# Shaping a nanobody against an MDMPI C-terminal domain

The target is an MDMPI C-terminal domain-containing protein from Thermomonosporaceae, possibly just one domain of it.

Target sequence: MDDGRTPELRLAALAAHLSARRLDVGLDSRGLRVRKAQAKGHVEDTISCRVRPEDGGRLWYFTSGGEPIAPADRVTDAAVFVLGHLAGEGR

The binder is a 115-residue nanobody, numbered sequentially rather than by an antibody scheme.

Starting sequence: QVQLQESGGGLVQAGGSLRLSCAASGSISSKYRLTWYRQAPGKQREWVATMMSPGSLSYASSVEGRFTLSRDNAKNTVYLQMNSLKPEDTAVYYCNLFSGGSSYWGQGTQVTVSS

The predicted pose of the binder on its target:
């Protein structure tokens, strides 16, 4: 029942939502690299998607630091979190 | 509007314990995320632990087994019990509440662990 819901497909869905929000995104074997342009360079993080045992084994997105973002079936919530996360990184 | 008040920081010897509190005032959705972060001088802010309501708890690997989240729903307060403290736990600890599409921050509380 996680057939077409592989972590890679979930990261692709998030990539589409982040791209629509003007973030620079790249998907590779390490995860979803997201960048936001700043007046002086950029801020970035790499988002992963994996099973979260603490939530019944549902797929979740995570920051590079391991912070849980949102369930992968809540992609809009994940995108909002990532925007806020990158704003904090650039501070 | 929600206001957060952090408390419980202080000076403690290595191996000791502290309990931090993050008390929320105002109207809070039954669905929320409360997160502790910490920041030591000259370092980037570090994720410590997250409580999801409804949902589960998550801990950074550096604190798992030593720090424990809990809450008192009657007081709208989330606690971070910090045991077996180490000098590297020294930081300003911040709580962040995400609720109803909005993010709220506390003022921070200093934790200093002496060797």

The target's site spans strand residues Arg52, Trp60 and Ile69, a loop containing Glu67 and Pro68, and a helix bearing Val80, Phe81 and Gly84. All structures and binding effects here come from prediction, not laboratory experiment. Each step starts from the best design so far, and substitutions are always in the binder.

## CDR1 and CDR2 around the target's Glu67 loop

The first step changes arginine 33 to alanine. This CDR1 arginine forms a salt bridge with the target's Glu67, hydrogen-bonds to the backbone of Pro68 and Ile69, and rests against Phe81. The variant's predicted binding is far weaker than the starting design's. No reliable binding position emerges, probably because a methyl group can replace none of those interactions.

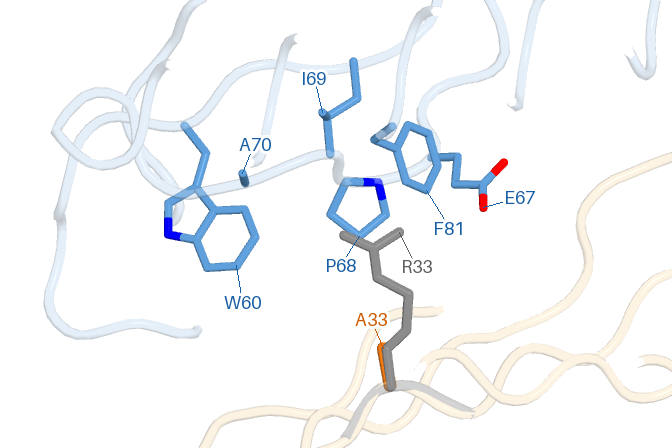
Arginine 33 to alanine, overlaid on the earlier pose near Glu67 and Phe81, with the old side chain gray, the new one orange and target residues blue. These views use one predicted model apiece and draw its polar contacts as dashes; the text follows the consensus of the predictions, so the two can differ.

Next, CDR2 takes threonine 50 to isoleucine, serine 56 to alanine and leucine 57 to phenylalanine. Ser56 hydrogen-bonds to the target's Arg52, while Thr50 grazes Glu67 and Leu57 grazes Arg52 and Glu54. The modelled interface is less stable. The binder shifts: Ile50 meets Pro68, Ala56 meets Trp60, and Phe57's backbone bonds to Arg52. The binder's Trp47 loses Gly66 and its Met52 loses Pro68, which may outweigh the gains.

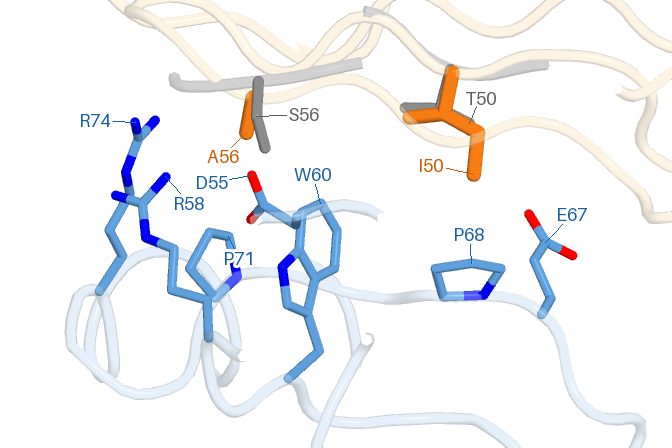
Serine 56 to alanine and threonine 50 to isoleucine near Trp60 and Pro68, with the old binder overlaid on the new pose.

Methionine 52 to lysine alters a side chain lying against the target's Trp60 and Pro68. Relative to the starting design, the predicted interaction is much weaker. The binder finds no convincing placement, likely because a charge is costly against these nonpolar rings.

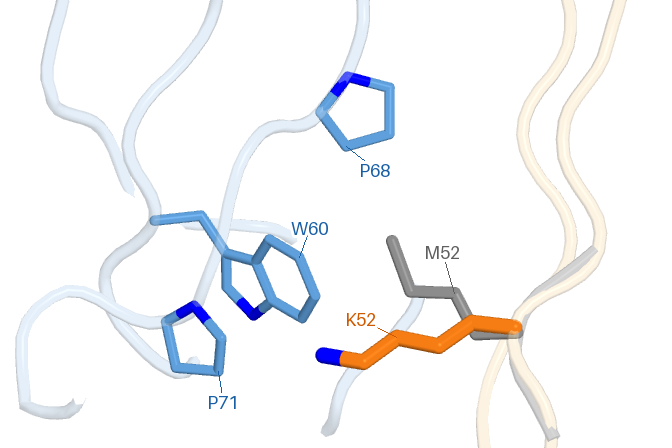
Methionine 52 to lysine, overlaid on the earlier pose beside Trp60 and Pro68.

In CDR1, a step combines lysine 31 to alanine, arginine 33 to tryptophan and threonine 35 to histidine. Lys31 has no stable partner, Thr35 brushes the target's Glu67, and Arg33 pairs with it. The predicted effect is to weaken binding greatly, leaving the pose uncertain. Losing the arginine is a likely cause, though it is not isolated here.

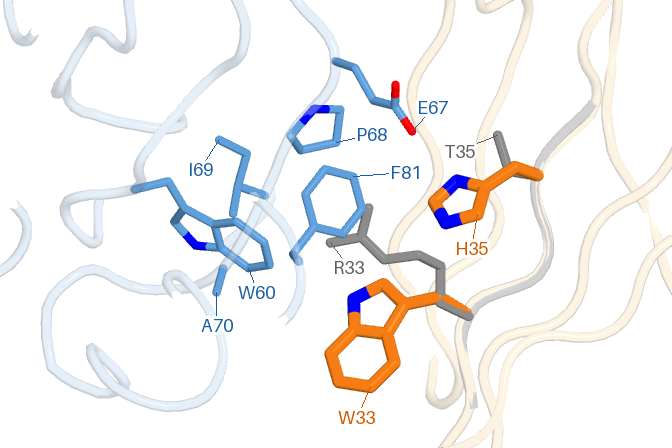
Arginine 33 to tryptophan and threonine 35 to histidine, overlaid on the earlier pose near Glu67 and Phe81.

## CDR1 and CDR2 beside the target's strands

Serine 58 to alanine removes a hydroxyl from a residue that hydrogen-bonds to the target's Arg52 and touches Pro68. This variant's computed binding is stronger, making it the best design so far. Ala58 keeps the proline contact. The hydrogen bond may have been worth little, since polar groups must shed water to pair up.

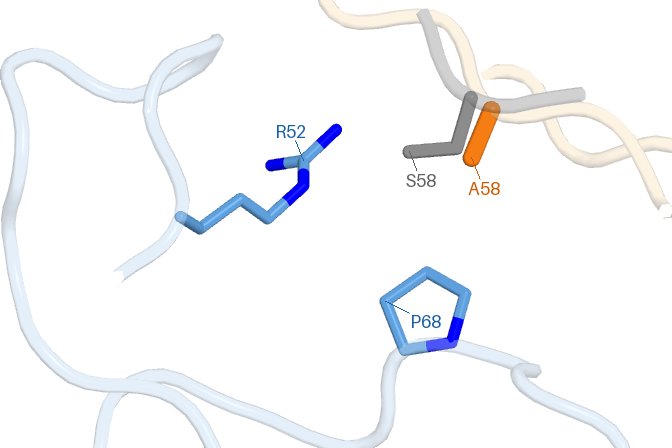
Serine 58 to alanine beside the target's Arg52 and Pro68.

Then come lysine 31 to tyrosine, arginine 33 to glutamine and serine 56 to aspartate. Lys31 now pairs with the target's Asp77 near Arg74, Arg33 holds the Glu67 loop, and Ser56 bonds to Arg52. The interface is predicted to be far less stable. Tyr31 only skims Pro71, Gln33 retains just the Ile69 backbone bond, and Asp56 forms a salt bridge with Arg52 near Asp55. Stripping CDR1 of its salt bridges may dominate.

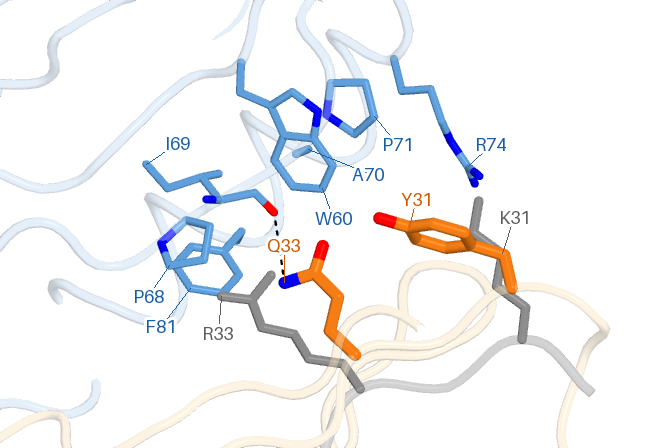
Arginine 33 to glutamine and lysine 31 to tyrosine near Ile69, Pro71 and Arg74.

Another step makes methionine 52 to phenylalanine, serine 56 to leucine and leucine 57 to isoleucine. Met52 touches the target's Trp60, while Ser56 and the Leu57 backbone bond to Arg52. Compared with the best design so far, the modelled interaction is stronger, and all three carry forward. Phe52 covers Trp60 and Pro68, Leu56 joins it on Trp60, and Ile57 keeps the backbone bond. The binder's Phe98 also reaches Gly84. Fuller nonpolar packing plausibly helps, though no single substitution can claim the credit.

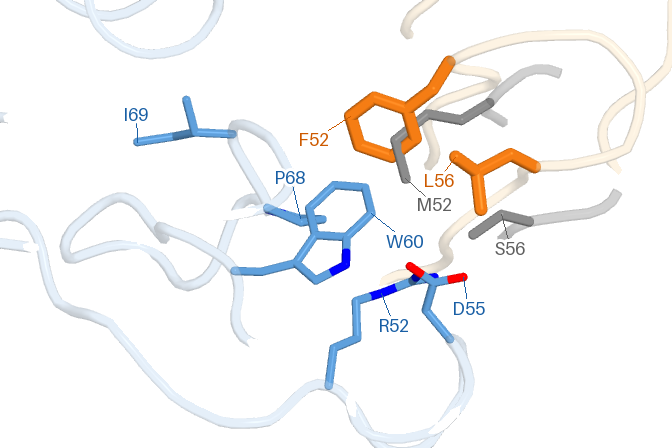
Methionine 52 to phenylalanine and serine 56 to leucine around Trp60 and Pro68.

Arginine 33 to tyrosine puts an aromatic ring in place of the side chain linking the target's Glu67, loop backbone and Phe81. Prediction says this weakens binding sharply, with no dependable pose. A ring might suit Phe81, but it offers Glu67 no positive charge.

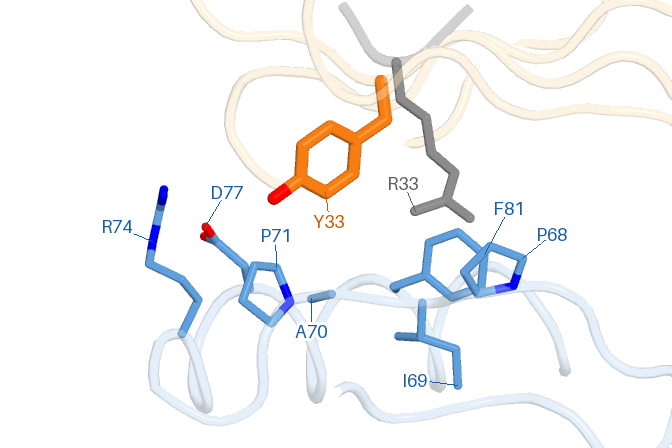
Arginine 33 to tyrosine near Pro68, Ile69 and Phe81.

## The CDRs across the strands and helix

Arginine 33 to tyrosine returns, with isoleucine 57 to aspartate and glycine 101 to phenylalanine. Besides Arg33's loop contacts, Ile57's backbone bonds to the target's Arg52, and CDR3's Gly101 grazes Val80. The variant's predicted binding is far weaker, and its placement is unresolved. The tyrosine does this alone, so little can be inferred about its companions.

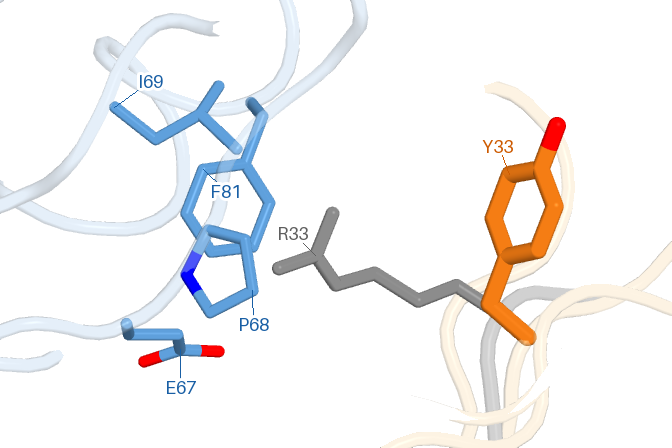
Arginine 33 to tyrosine, overlaid on the earlier pose near Glu67 and Phe81.

CDR2 next takes leucine 56 to arginine, isoleucine 57 to arginine and alanine 58 to leucine. Leu56 lies on the target's Trp60, Ile57 bonds to Arg52, and Ala58 lightly touches Arg52 and Pro68. The computed interface is much less stable. Arg56 pairs with Asp55 but approaches the target's Arg58, and Arg57 has no lasting partner. Leu58 presses on Arg52, Trp60 and Pro68, while the binder's Phe52 loses Pro68. Repulsion and crowding could both contribute.

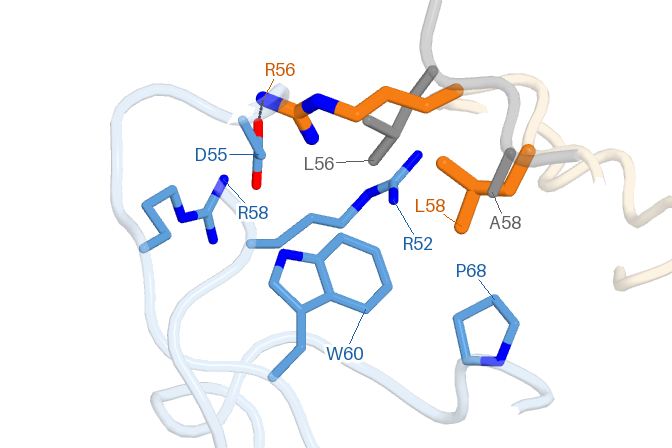
Leucine 56 to arginine and alanine 58 to leucine near the target's Asp55, Arg58 and Trp60.

The following step joins phenylalanine 52 to threonine, isoleucine 57 to arginine and glycine 100 to glutamine. Phe52 covers the target's Trp60 and Pro68, Ile57 bonds to Arg52, and Gly100 brushes Val80. Against the best design so far, the predicted interaction is weaker. Thr52 and Gln100 make no consistent contact, and Arg57 only skims Arg52. Threonine is probably too short to stand in for the ring.

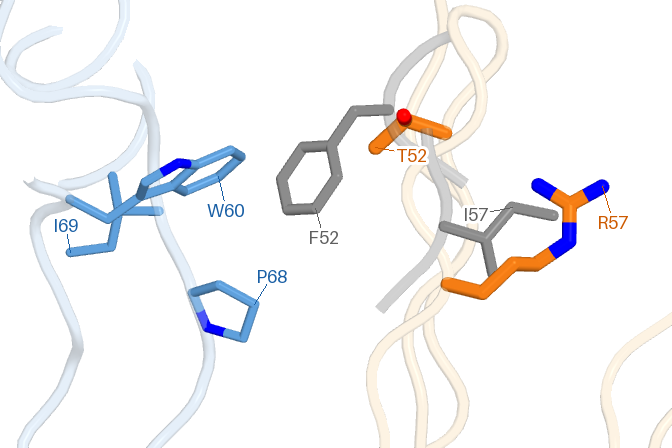
Phenylalanine 52 to threonine and isoleucine 57 to arginine, with Trp60, Pro68 and Ile69.

## CDR3 and the target's helix

Phenylalanine 98 to leucine changes a residue spanning the target's Val80, Phe81 and Gly84. Its modelled effect is to weaken binding. Leu98 reaches only Phe81, suggesting that this patch needs breadth as well as hydrophobicity.

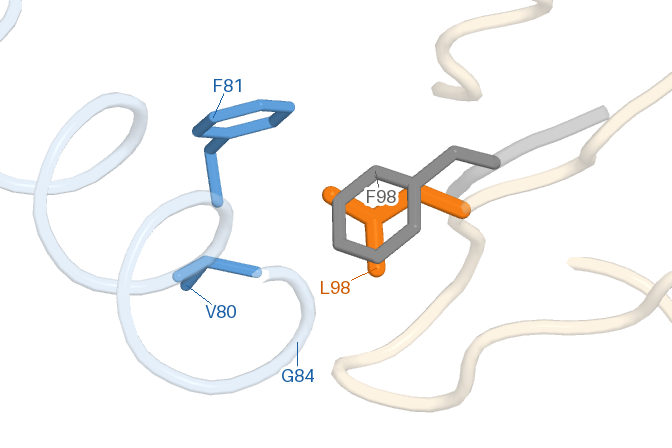
Phenylalanine 98 to leucine against Val80, Phe81 and Gly84.

Glycine 100 to phenylalanine adds bulk where the binder just grazes the target's Val80. This variant's expected binding is weaker. The ring finds no steady partner, although the binder's Trp105 gains contact with Arg91. The contacts do not explain the decline.

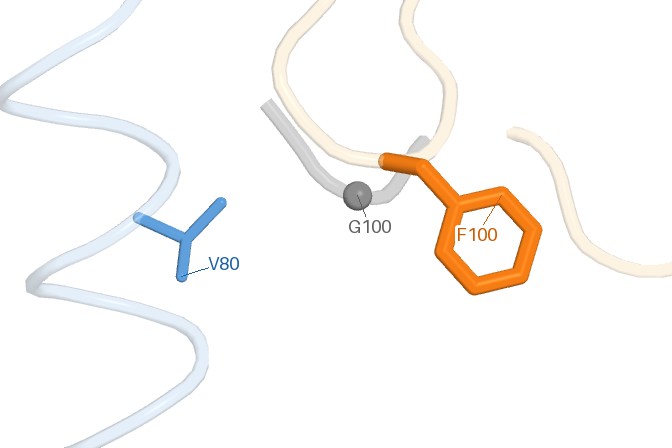
Glycine 100 to phenylalanine near Val80.

## From the Glu67 loop to the target's Arg52

Arginine 33 to glutamine now comes alone, replacing the partner of the target's Glu67, Pro68, Ile69 and Phe81. The predicted interface is far less stable, with no trustworthy pose. Glutamine can donate hydrogen bonds, but it apparently cannot make up for arginine's charge and reach.

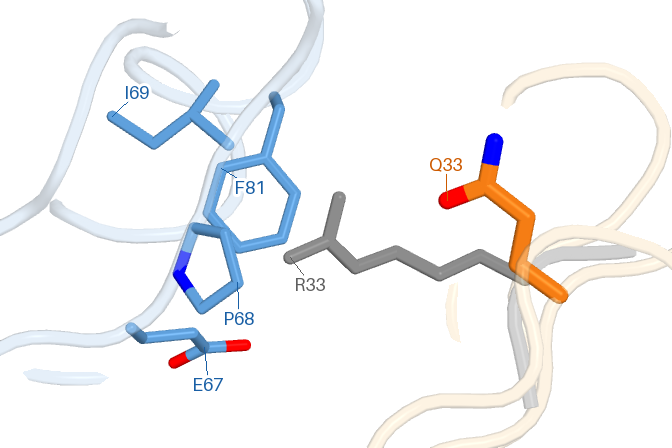
Arginine 33 to glutamine, overlaid on the earlier pose near Glu67 and Ile69.

Arginine 33 to asparagine puts a shorter amide among the same contacts. Relative to the best design so far, the computed interaction is far weaker. Again the binder does not settle, presumably for the same reason.

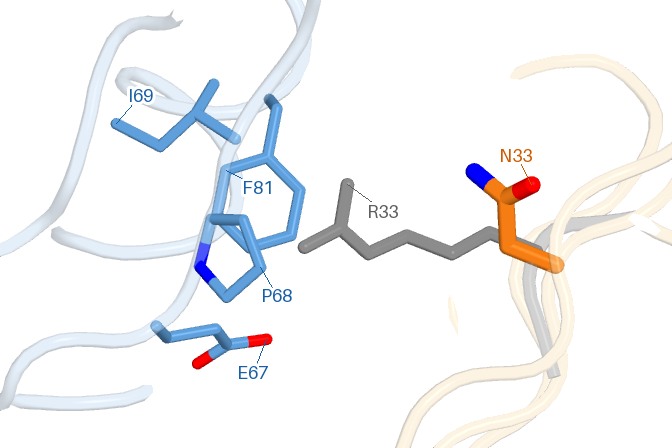
Arginine 33 to asparagine, overlaid on the earlier pose near Glu67 and Ile69.

A further step combines phenylalanine 52 to tyrosine, glycine 100 to serine and glycine 101 to serine. Phe52 sits on the target's Trp60 and Pro68, and both glycines brush Val80. The predicted result is to weaken binding greatly. Tyr52 keeps the packing and adds a bond to Pro68's backbone, Ser100 skims Asp77 and Val80, and Ser101 has no stable contact. The binder's Phe98 loses Gly84. These contacts hardly explain so large a drop, though CDR3 may need glycine's flexibility.

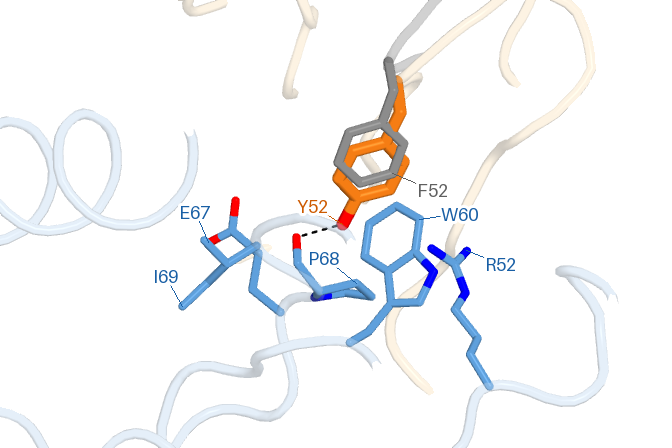
Phenylalanine 52 to tyrosine beside Trp60 and Pro68.

Leucine 56 to aspartate places a charge on a residue resting against the target's Trp60. The variant's predicted binding is stronger, and it is kept. Asp56 forms a salt bridge with Arg52, and the binder's Ala58 regains Pro68. That seems to outweigh the nearby negative Asp55 and the loss of Ile57's backbone bond. The aspartate's earlier appearance was probably masked by the accompanying loss of Arg33.

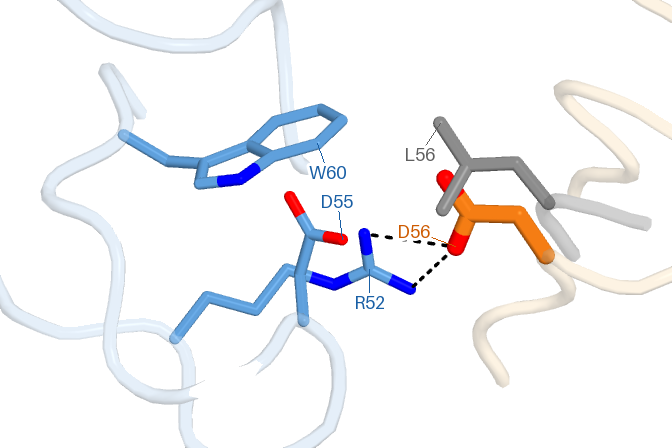
Leucine 56 to aspartate among the target's Arg52, Asp55 and Trp60.

## What this target wants from a binder

The best design overall carries Phe52, Asp56, Ile57 and Ala58. Its modelled interface is confident, and its predicted binding is far better than the starting design's.

Final sequence: QVQLQESGGGLVQAGGSLRLSCAASGSISSKYRLTWYRQAPGKQREWVATMFSPGDIAYASSVEGRFTLSRDNAKNTVYLQMNSLKPEDTAVYYCNLFSGGSSYWGQGTQVTVSS

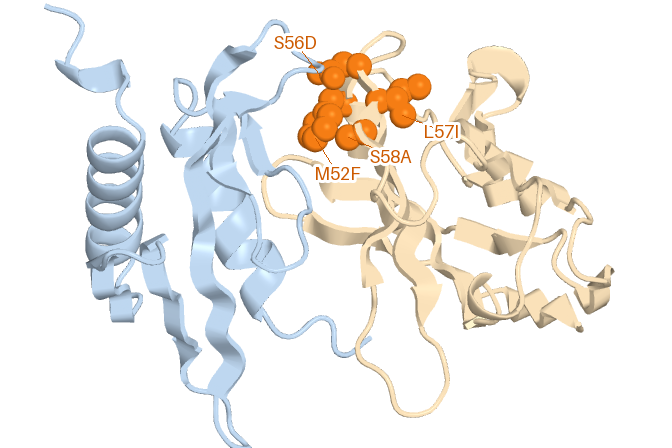
The final complex, with the target pale blue, the binder pale orange and side chains that differ from the start as orange spheres.

Above all, the predictions favor arginine at binder position 33, where it engages the target's Glu67, loop backbone and Phe81 together. Every variant lacking it fares far worse. The framework's Tyr37 and Trp47 also hold this loop, though neither was varied.

On either side, the predictions favor broad nonpolar side chains: phenylalanine at 52 over the target's Trp60 and Pro68, and at 98 against Val80 and Phe81. Facing the target's Arg52, they favor aspartate at 56 and a small alanine at 58.

They argue against lysine at 52, the smaller leucine at 98 and phenylalanine at 100. Less certainly, because those substitutions came in groups, they discourage arginines at 56 and 57 and serines in place of the CDR3 glycines.